User: How can a minibinder cover an exposed hydrophobic patch while accommodating the charges and backbone groups around it? The target is a putative sterol carrier protein from Bacillales.

Target sequence: MSVEAALQEFTEKMEKNPEHIEDLTYTYEFRITDEKEGIYQLRIDQGKAEYSSSAQWEPKLVMEMKEEYFQKLANDDLNATMAYMSGKLKIKGDVSHALKFQSLIKKYQN

Starting binder: LNSILTEEEYEMLVDSVEGLVRMAADEGDEPALRQYEHKLGVARRMHAAYRQGDARRQRELLERFAAEATGPYALRLVKLLQDAAANN

Modelled complex:
């Protein structure tokens, strides 16, 4: 599954059940360090979710990782906090929001 | 004073540090194991303070940890917790 396909699936799940994103306005940027031009974004705006395979919005949180770790994170197979503390995930912005993002992923895996 | 993290977030934090302890033990990395075990102790004490409803104790524990934190792993955990405290 590509990074774009994973984001598409995630945004589709969010829009089918917007319960957990109704009070959220936030843009995440994912920089995939082992992919040429590997910038992706997820924009959540009060019950709406969309993705971009380029830098389209101003991000509040930038997460840098290899694609392997992105795929694990998206499948709830990676603890984002563990990845951050071990240096596998680099974060620019409010690091504590990575916990909220991890919680959001977990809510949409089932 | 509000709690620094939610119950779910404390559970995720403790689980993540437990994972680091297991990884360091499996790799035989004794310096990393000692540092992660210390961090696990801090995370567990903060989680216990949360369960007691003691937001002030959570901040006291963070202050002590931040004052003695050295090395990249401890400083990253401090950054995460300080950002969380600033938002609550």
């Amino acid at each position: 599954m590509s990074v774009e396909a994973a984001l598409q699936e995630f945004t589709e799940k969010m829009e089918k059940n917007p319960e957990h994103i109704e009070d959220l306005t936030y843009t995440y940027e994912f920089r995939i360090t082992d992919e040429k031009e590997g910038i992706y974004q997820l924009r959540i705006d009060q019950g709406k979710a969309e993705y971009s395979s380029s830098a389209q919005w101003e991000p509040k949180l930038v997460m840098e990782m290899k694609e392997e770790y992105f795929q694990k994170l998206a499948n709830d197979d990676l603890n984002a906090t563990m990845a951050y503390m071990s240096g596998k995930l680099k974060i620019k912005g409010d690091v504590s929001h990575a916990l909220k993002f991890q919680s959001l992923i977990k809510k949409y895996q089932n | 004073l509000n709690s620094i993290l939610t119950e779910e977030e404390y559970e995720m934090l403790v689980d993540s540090v437990e994972g680091l302890v297991r990884m360091a033990a499996d790799e035989g990395d004794e310096p990393a194991l000692r540092q992660y075990e210390h961090k696990l102790g801090v995370a567990r004490r903060m989680h216990a303070a949360y369960r007691q409803g003691d937001a002030r104790r959570q901040r006291e524990l963070l202050e002590r940890f931040a004052a003695e934190a050295t090395g990249p792993y401890a400083l990253r955990l401090v950054k995460l917790l300080q950002d969380a405290a600033a938002n609550n």

Reply: The binder offers its first and fourth helices to the target's Met82, Tyr84, Met85, Val95 and Leu99, bordered by Asp94, Lys100 and Lys107. All structures and binding outcomes here are computed rather than measured.

User: The first round is M12A. Binder Met12 rests against target Leu99, Gln102 and Ser103. Where does the variant stand relative to the start?

Reply: Behind it in predicted binding, so Met12 stays. No reliable bound arrangement emerges; alanine is probably too short to cover that surface.

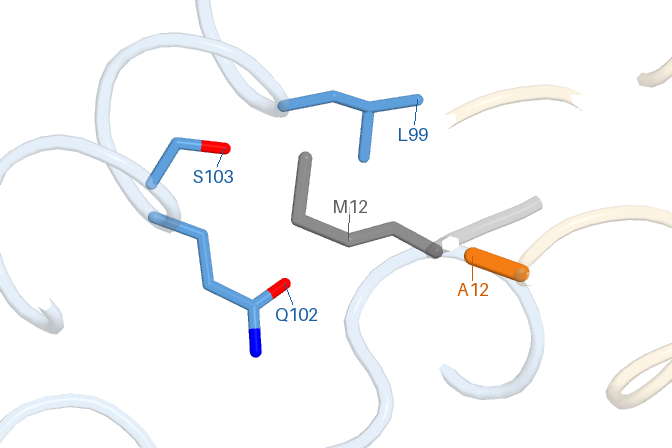
M12A beside target Leu99, Gln102 and Ser103, with the old side chain gray, the new one orange and target residues blue. Each close-up shows one of several predicted models, with close polar atoms joined by dashes; the text counts only contacts that most of the models share.

User: Binder Asp83 hydrogen-bonds to the target's Val95 backbone and lies against the similarly charged Asp94. What is your estimate for D83N?

Reply: It greatly weakens binding, by this estimate, and is dropped. Removing a repulsion sounds helpful, but the binder's placement is uncertain, leaving the loss unexplained.

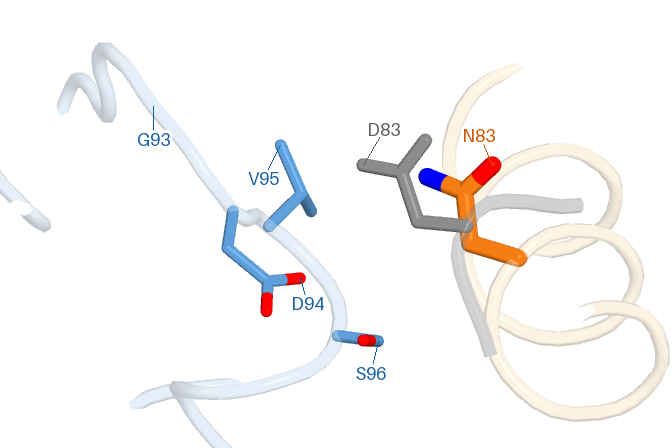
D83N beside target Asp94 and Val95.

User: Does R59Y/Y73H/D83N strengthen or weaken the complex? Besides Asp83, it changes binder Arg59, which has no steady target contact, and Tyr73, which touches target Met85 and Ser86.

Reply: It weakens the predicted complex sharply. There is no dependable structure, and since D83N alone does similar damage, the other mutations cannot be judged.

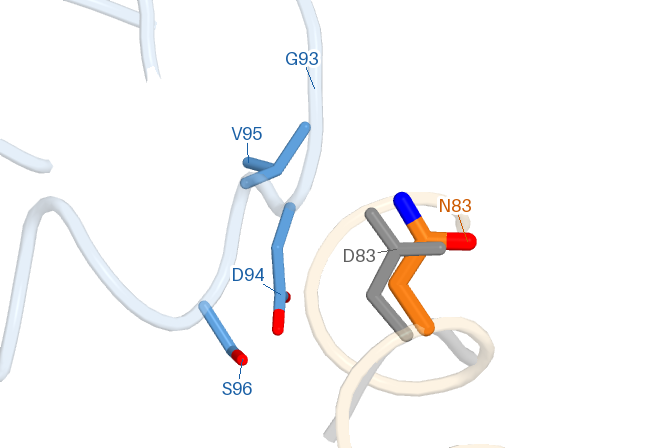
D83N near target Gly93 through Ser96.

User: In G19Q/K79E, binder Gly19 grazes target Met82 and binder Lys79 leans on target Val95. Where does this pair stand?

Reply: Far behind the start, as modelled, with no settled placement. Glutamate might be repelled by target Asp94, but neither mutation is isolated.

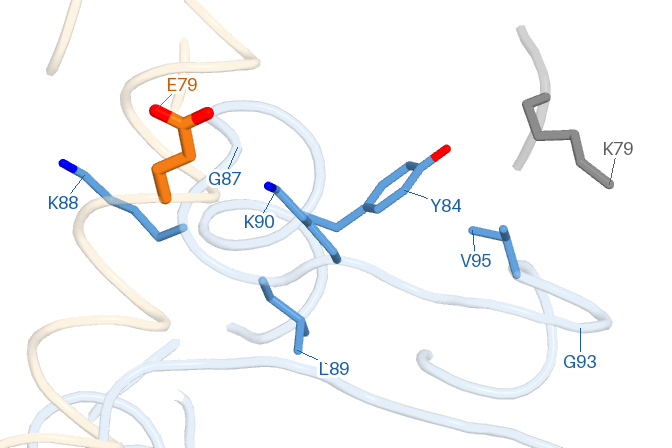
K79E overlaid on the earlier design's pose, near target Tyr84, Lys88, Lys90 and Val95.

User: What would you estimate for L75Q/D83N, changing Asp83 along with binder Leu75, which lacks a steady target contact?

Reply: Much weaker binding is expected. The complex is too uncertain to interpret, and L75Q offers no evident rescue of D83N.

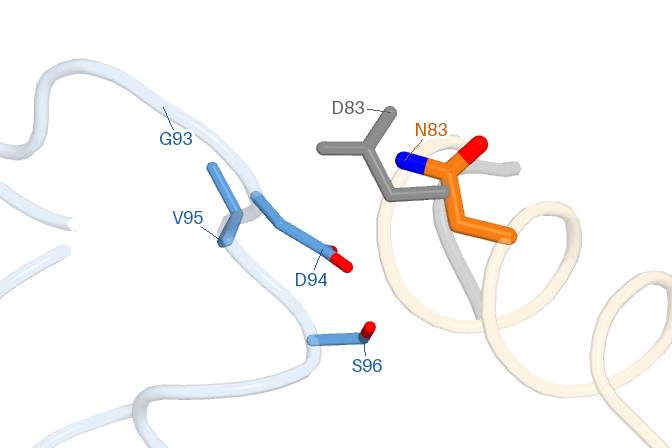
D83N alongside target Asp94, Val95 and Ser96.

User: Binder Glu9 touches target Leu99 and forms a salt bridge with Lys100, while binder Leu77 meets target Met85. Does E9I/L77Y strengthen or weaken the complex?

Reply: It weakens it greatly in the prediction, leaving no trustworthy geometry. Isoleucine cannot keep the salt bridge, and tyrosine may crowd Met85; either could matter.

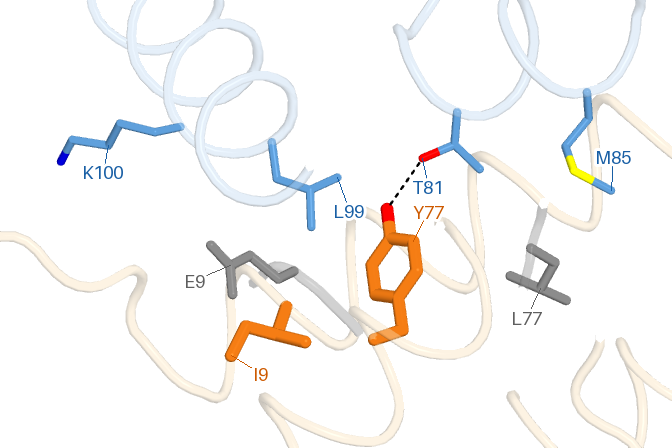
E9I/L77Y with target Met85, Leu99 and Lys100.

User: G19Q/D83N changes the binder's glycine near target Met82 and its aspartate near target Asp94. How does it compare?

Reply: Far behind in computed binding, without reliable contacts to say why. The starting sequence remains the working design.

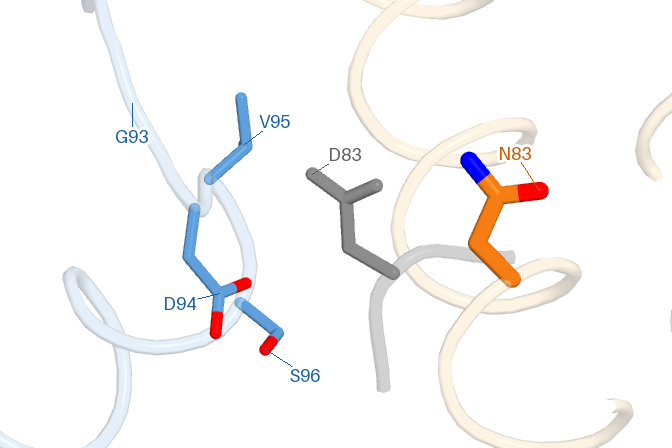
D83N overlaid on the earlier design's pose, beside target Asp94 and Val95.

User: Binder Gln35, on the second helix, has no steady target contact. Would you expect Q35E to strengthen, weaken or preserve binding?

Reply: It strengthens binding, by this estimate, and enters the working design. Glu35 has no steady contact either, so the interface does not explain the gain.

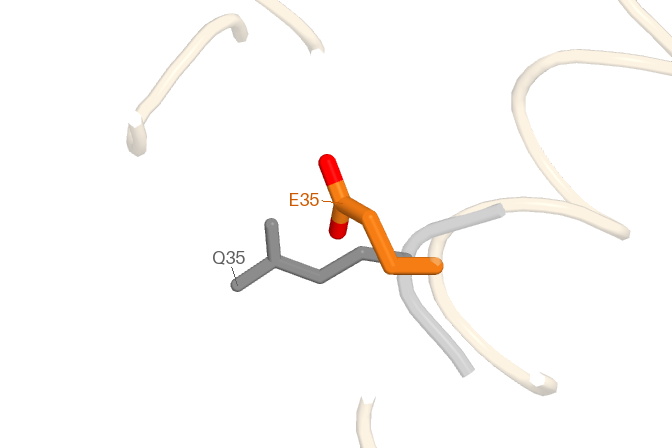
Q35E, with no target residue close enough to draw.

User: What does V17I/G19Q do to the complex? On the binder's first helix, Val17 sits against target Met85 and Gly19 brushes target Met82.

Reply: It strengthens the modelled complex, and both mutations are kept. Gln19 now lies against Met82, Ile17 only skims Met85, and binder Arg76 gains contact with target Gly87. Glutamine's reach may help cover the methionine, but the credit cannot be divided, and G19Q also appears in earlier losing pairs.

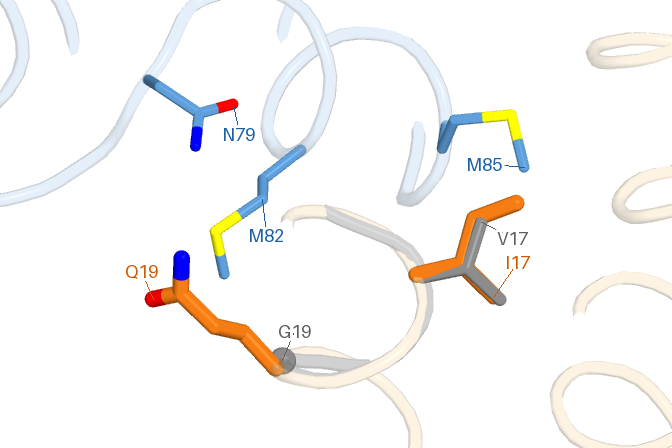
V17I/G19Q with target Asn79, Met82 and Met85.

User: M12N/D83Y replaces the binder's methionine over target Leu99 and its aspartate at target Val95. Where does it stand against the working design?

Reply: Far behind, by prediction, with no convincing placement. As with M12A, losing methionine's nonpolar reach could hurt, though the bulky tyrosine may contribute.

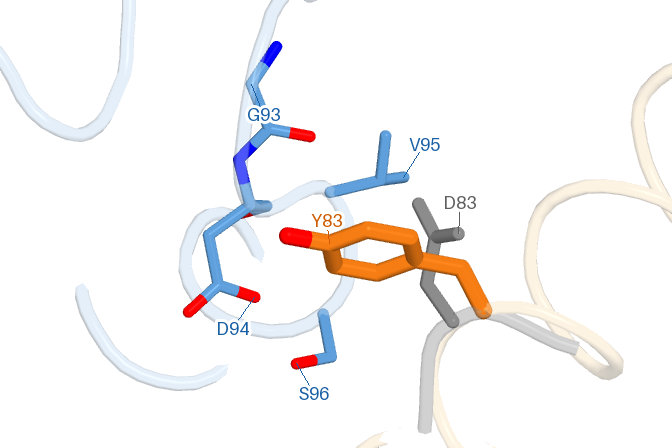
D83Y beside target Asp94 and Val95.

User: What is your estimate for L5V/L80E/A84S? Binder Leu5 touches target Leu99, binder Leu80 nestles against target Tyr84, Val95 and Ser96, and binder Ala84 just reaches that serine.

Reply: Predicted binding weakens greatly, so none is kept. The geometry is unresolved, but burying glutamate's charge against a hydrophobic patch is a plausible cause.

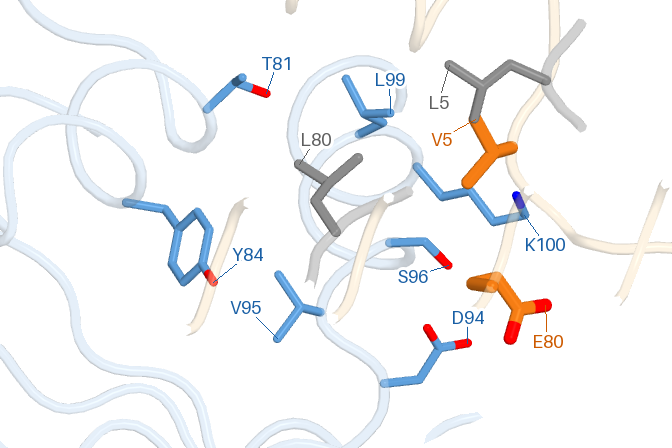
L5V/L80E overlaid on the earlier design's pose, with target Tyr84, Val95 and Leu99.

User: Does K39S/L61I/D83N strengthen or weaken the complex? Binder Lys39 and Leu61 lack steady target contacts, and Asp83 still adjoins target Asp94.

Reply: It strengthens the predicted complex, and all three join the working design. Asn83 keeps the hydrogen bond to target Val95's backbone without the like-charge pairing. Binder Ser39 grazes target Met85, binder Ser16 gains a hydrogen bond to target Gln102, and binder Tyr73 regains contact with target Ser86. Charge relief may help, but D83N alone hurts the starting design, so any benefit apparently depends on accompanying or earlier mutations.

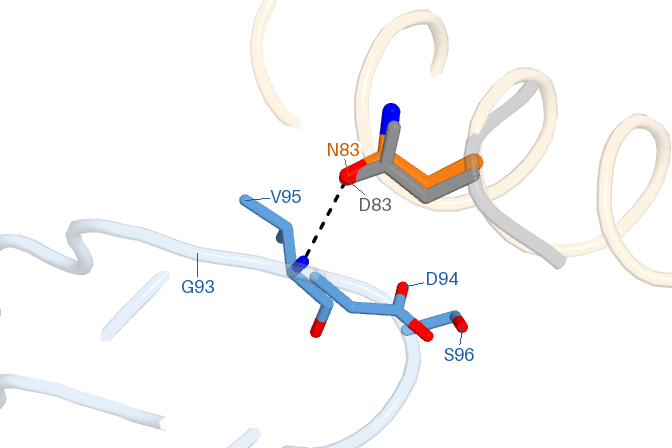
D83N next to target Gly93, Asp94, Val95 and Ser96.

User: Binder Ser16 hydrogen-bonds to target Asn79 and Gln102 and touches Thr81. Binder Ile17 now rests on target Met85, and Asn83 holds its backbone bond. Where does S16Y/I17V/N83Y stand?

Reply: Far behind in modelled binding. Tyr16 spreads over target Asn79, Thr81, Met82 and Leu99 but loses the Gln102 bond, while Val17 still meets Met85. Tyr83 bonds to target Gly93's backbone instead of Val95's. Binder Arg76 loses its bond to Met85's backbone, and binder Lys79 leaves Val95. The rings may displace neighbouring interactions while adding their own.

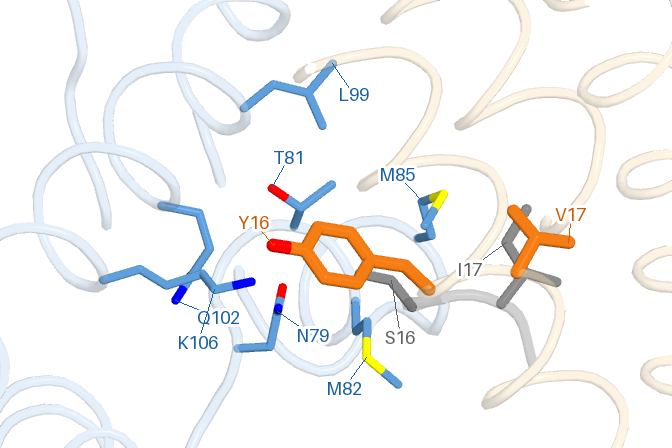
S16Y/I17V with target Asn79, Met82, Met85 and Gln102.

User: And your estimate for S16D/N83Q, at those same hydrogen-bonding binder positions?

Reply: Binding weakens, by this estimate. Asp16 bonds to target Asn79 and touches Met82 but loses Gln102; Gln83 keeps the bond to target Val95. Binder Leu80 and Asn87 gain contacts, yet binder Met12 leaves target Leu99 and Gln102, which may outweigh them.

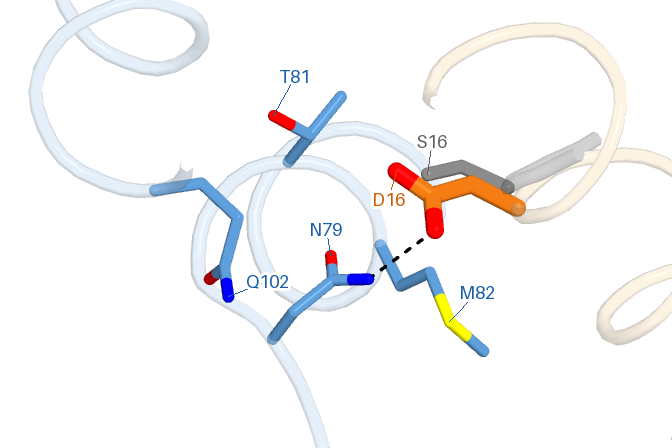
S16D among target Asn79, Thr81, Met82 and Gln102.

User: Does E9R/L80M strengthen or weaken the complex? Binder Glu9 pairs with target Lys100, and binder Leu80 covers target Tyr84, Val95 and Ser96.

Reply: It weakens the computed complex greatly. Arg9 puts a positive charge beside Lys100, while Met80 keeps Val95 but trades Tyr84 and Ser96 for target Leu99. Both repulsion and altered packing are plausible causes.

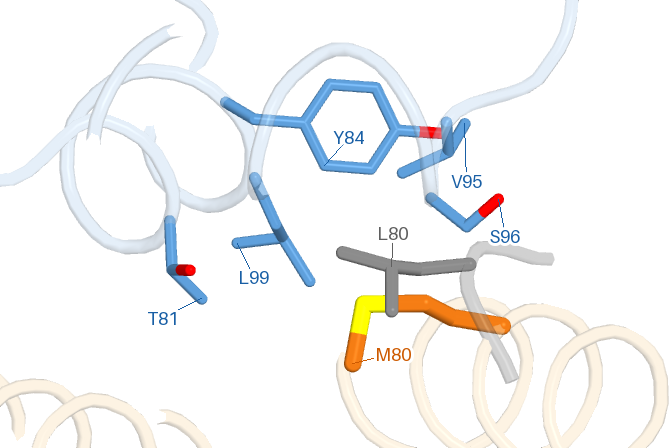
L80M with target Tyr84, Val95, Ser96 and Leu99.

User: Binder Ser39 brushes target Met85. Binder Arg76 lies along target Tyr84, Met85 and Gly87, hydrogen-bonding to Tyr84 through its own backbone and also to Met85's backbone. Where does S39Y/R76T stand?

Reply: Far behind in predicted binding, so the working design stays. Tyr39 still only brushes Met85, and Thr76 retains just a contact with Tyr84. Despite gains elsewhere, binder Glu9 loses its salt bridge, Met12 its contact with target Leu99, and Ser16 its bond to target Gln102. Losing arginine's reach is a likely cause, though it is not isolated.

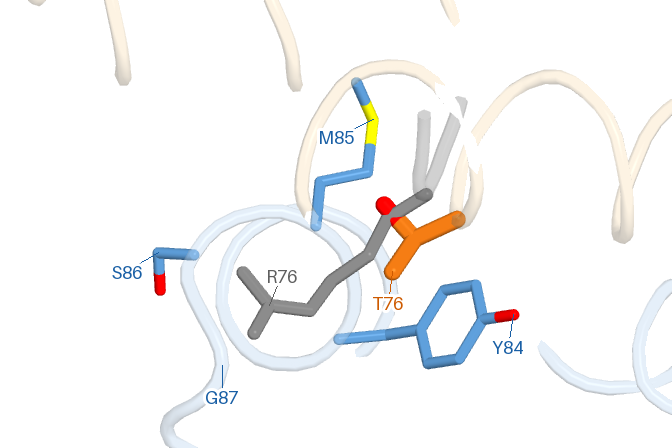
R76T beside target Tyr84, Met85, Ser86 and Gly87.

User: Which design is best overall?

Reply: The one carrying V17I/G19Q/Q35E/K39S/L61I/D83N. It is predicted to bind far better than the start, with a confidently modelled interface.

Final binder: LNSILTEEEYEMLVDSIEQLVRMAADEGDEPALREYEHSLGVARRMHAAYRQGDARRQREILERFAAEATGPYALRLVKLLQNAAANN

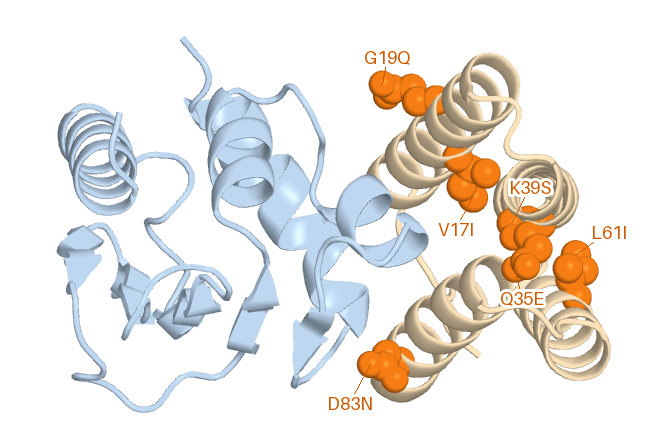
The final complex, with the target pale blue, the binder pale orange and side chains that differ from the start as orange spheres.

User: What does this target want from a binder?

Reply: The predictions favor nonpolar cover for its hydrophobic patch: binder Leu5 and Met12 over target Leu99, binder Ile17, Leu20 and Leu77 around target Met85, and binder Leu80 against target Tyr84 and Val95. Binder Gln19 adds cover at target Met82.

Around that patch, they favor binder Glu8 and Glu9 opposite target Lys107 and Lys100, a small hydrogen-bonding Ser16, and a long Arg76 reaching the target's backbone. A neutral Asn83 suits the spot beside target Asp94, but only in the later sequence context.

They disfavor shortening binder Met12. With less certainty, because these mutations come in combinations, they also disfavor shortening Arg76, removing Glu9's negative charge, making Lys79 or Leu80 acidic, and putting bulky rings at binder positions 16, 77 or 83.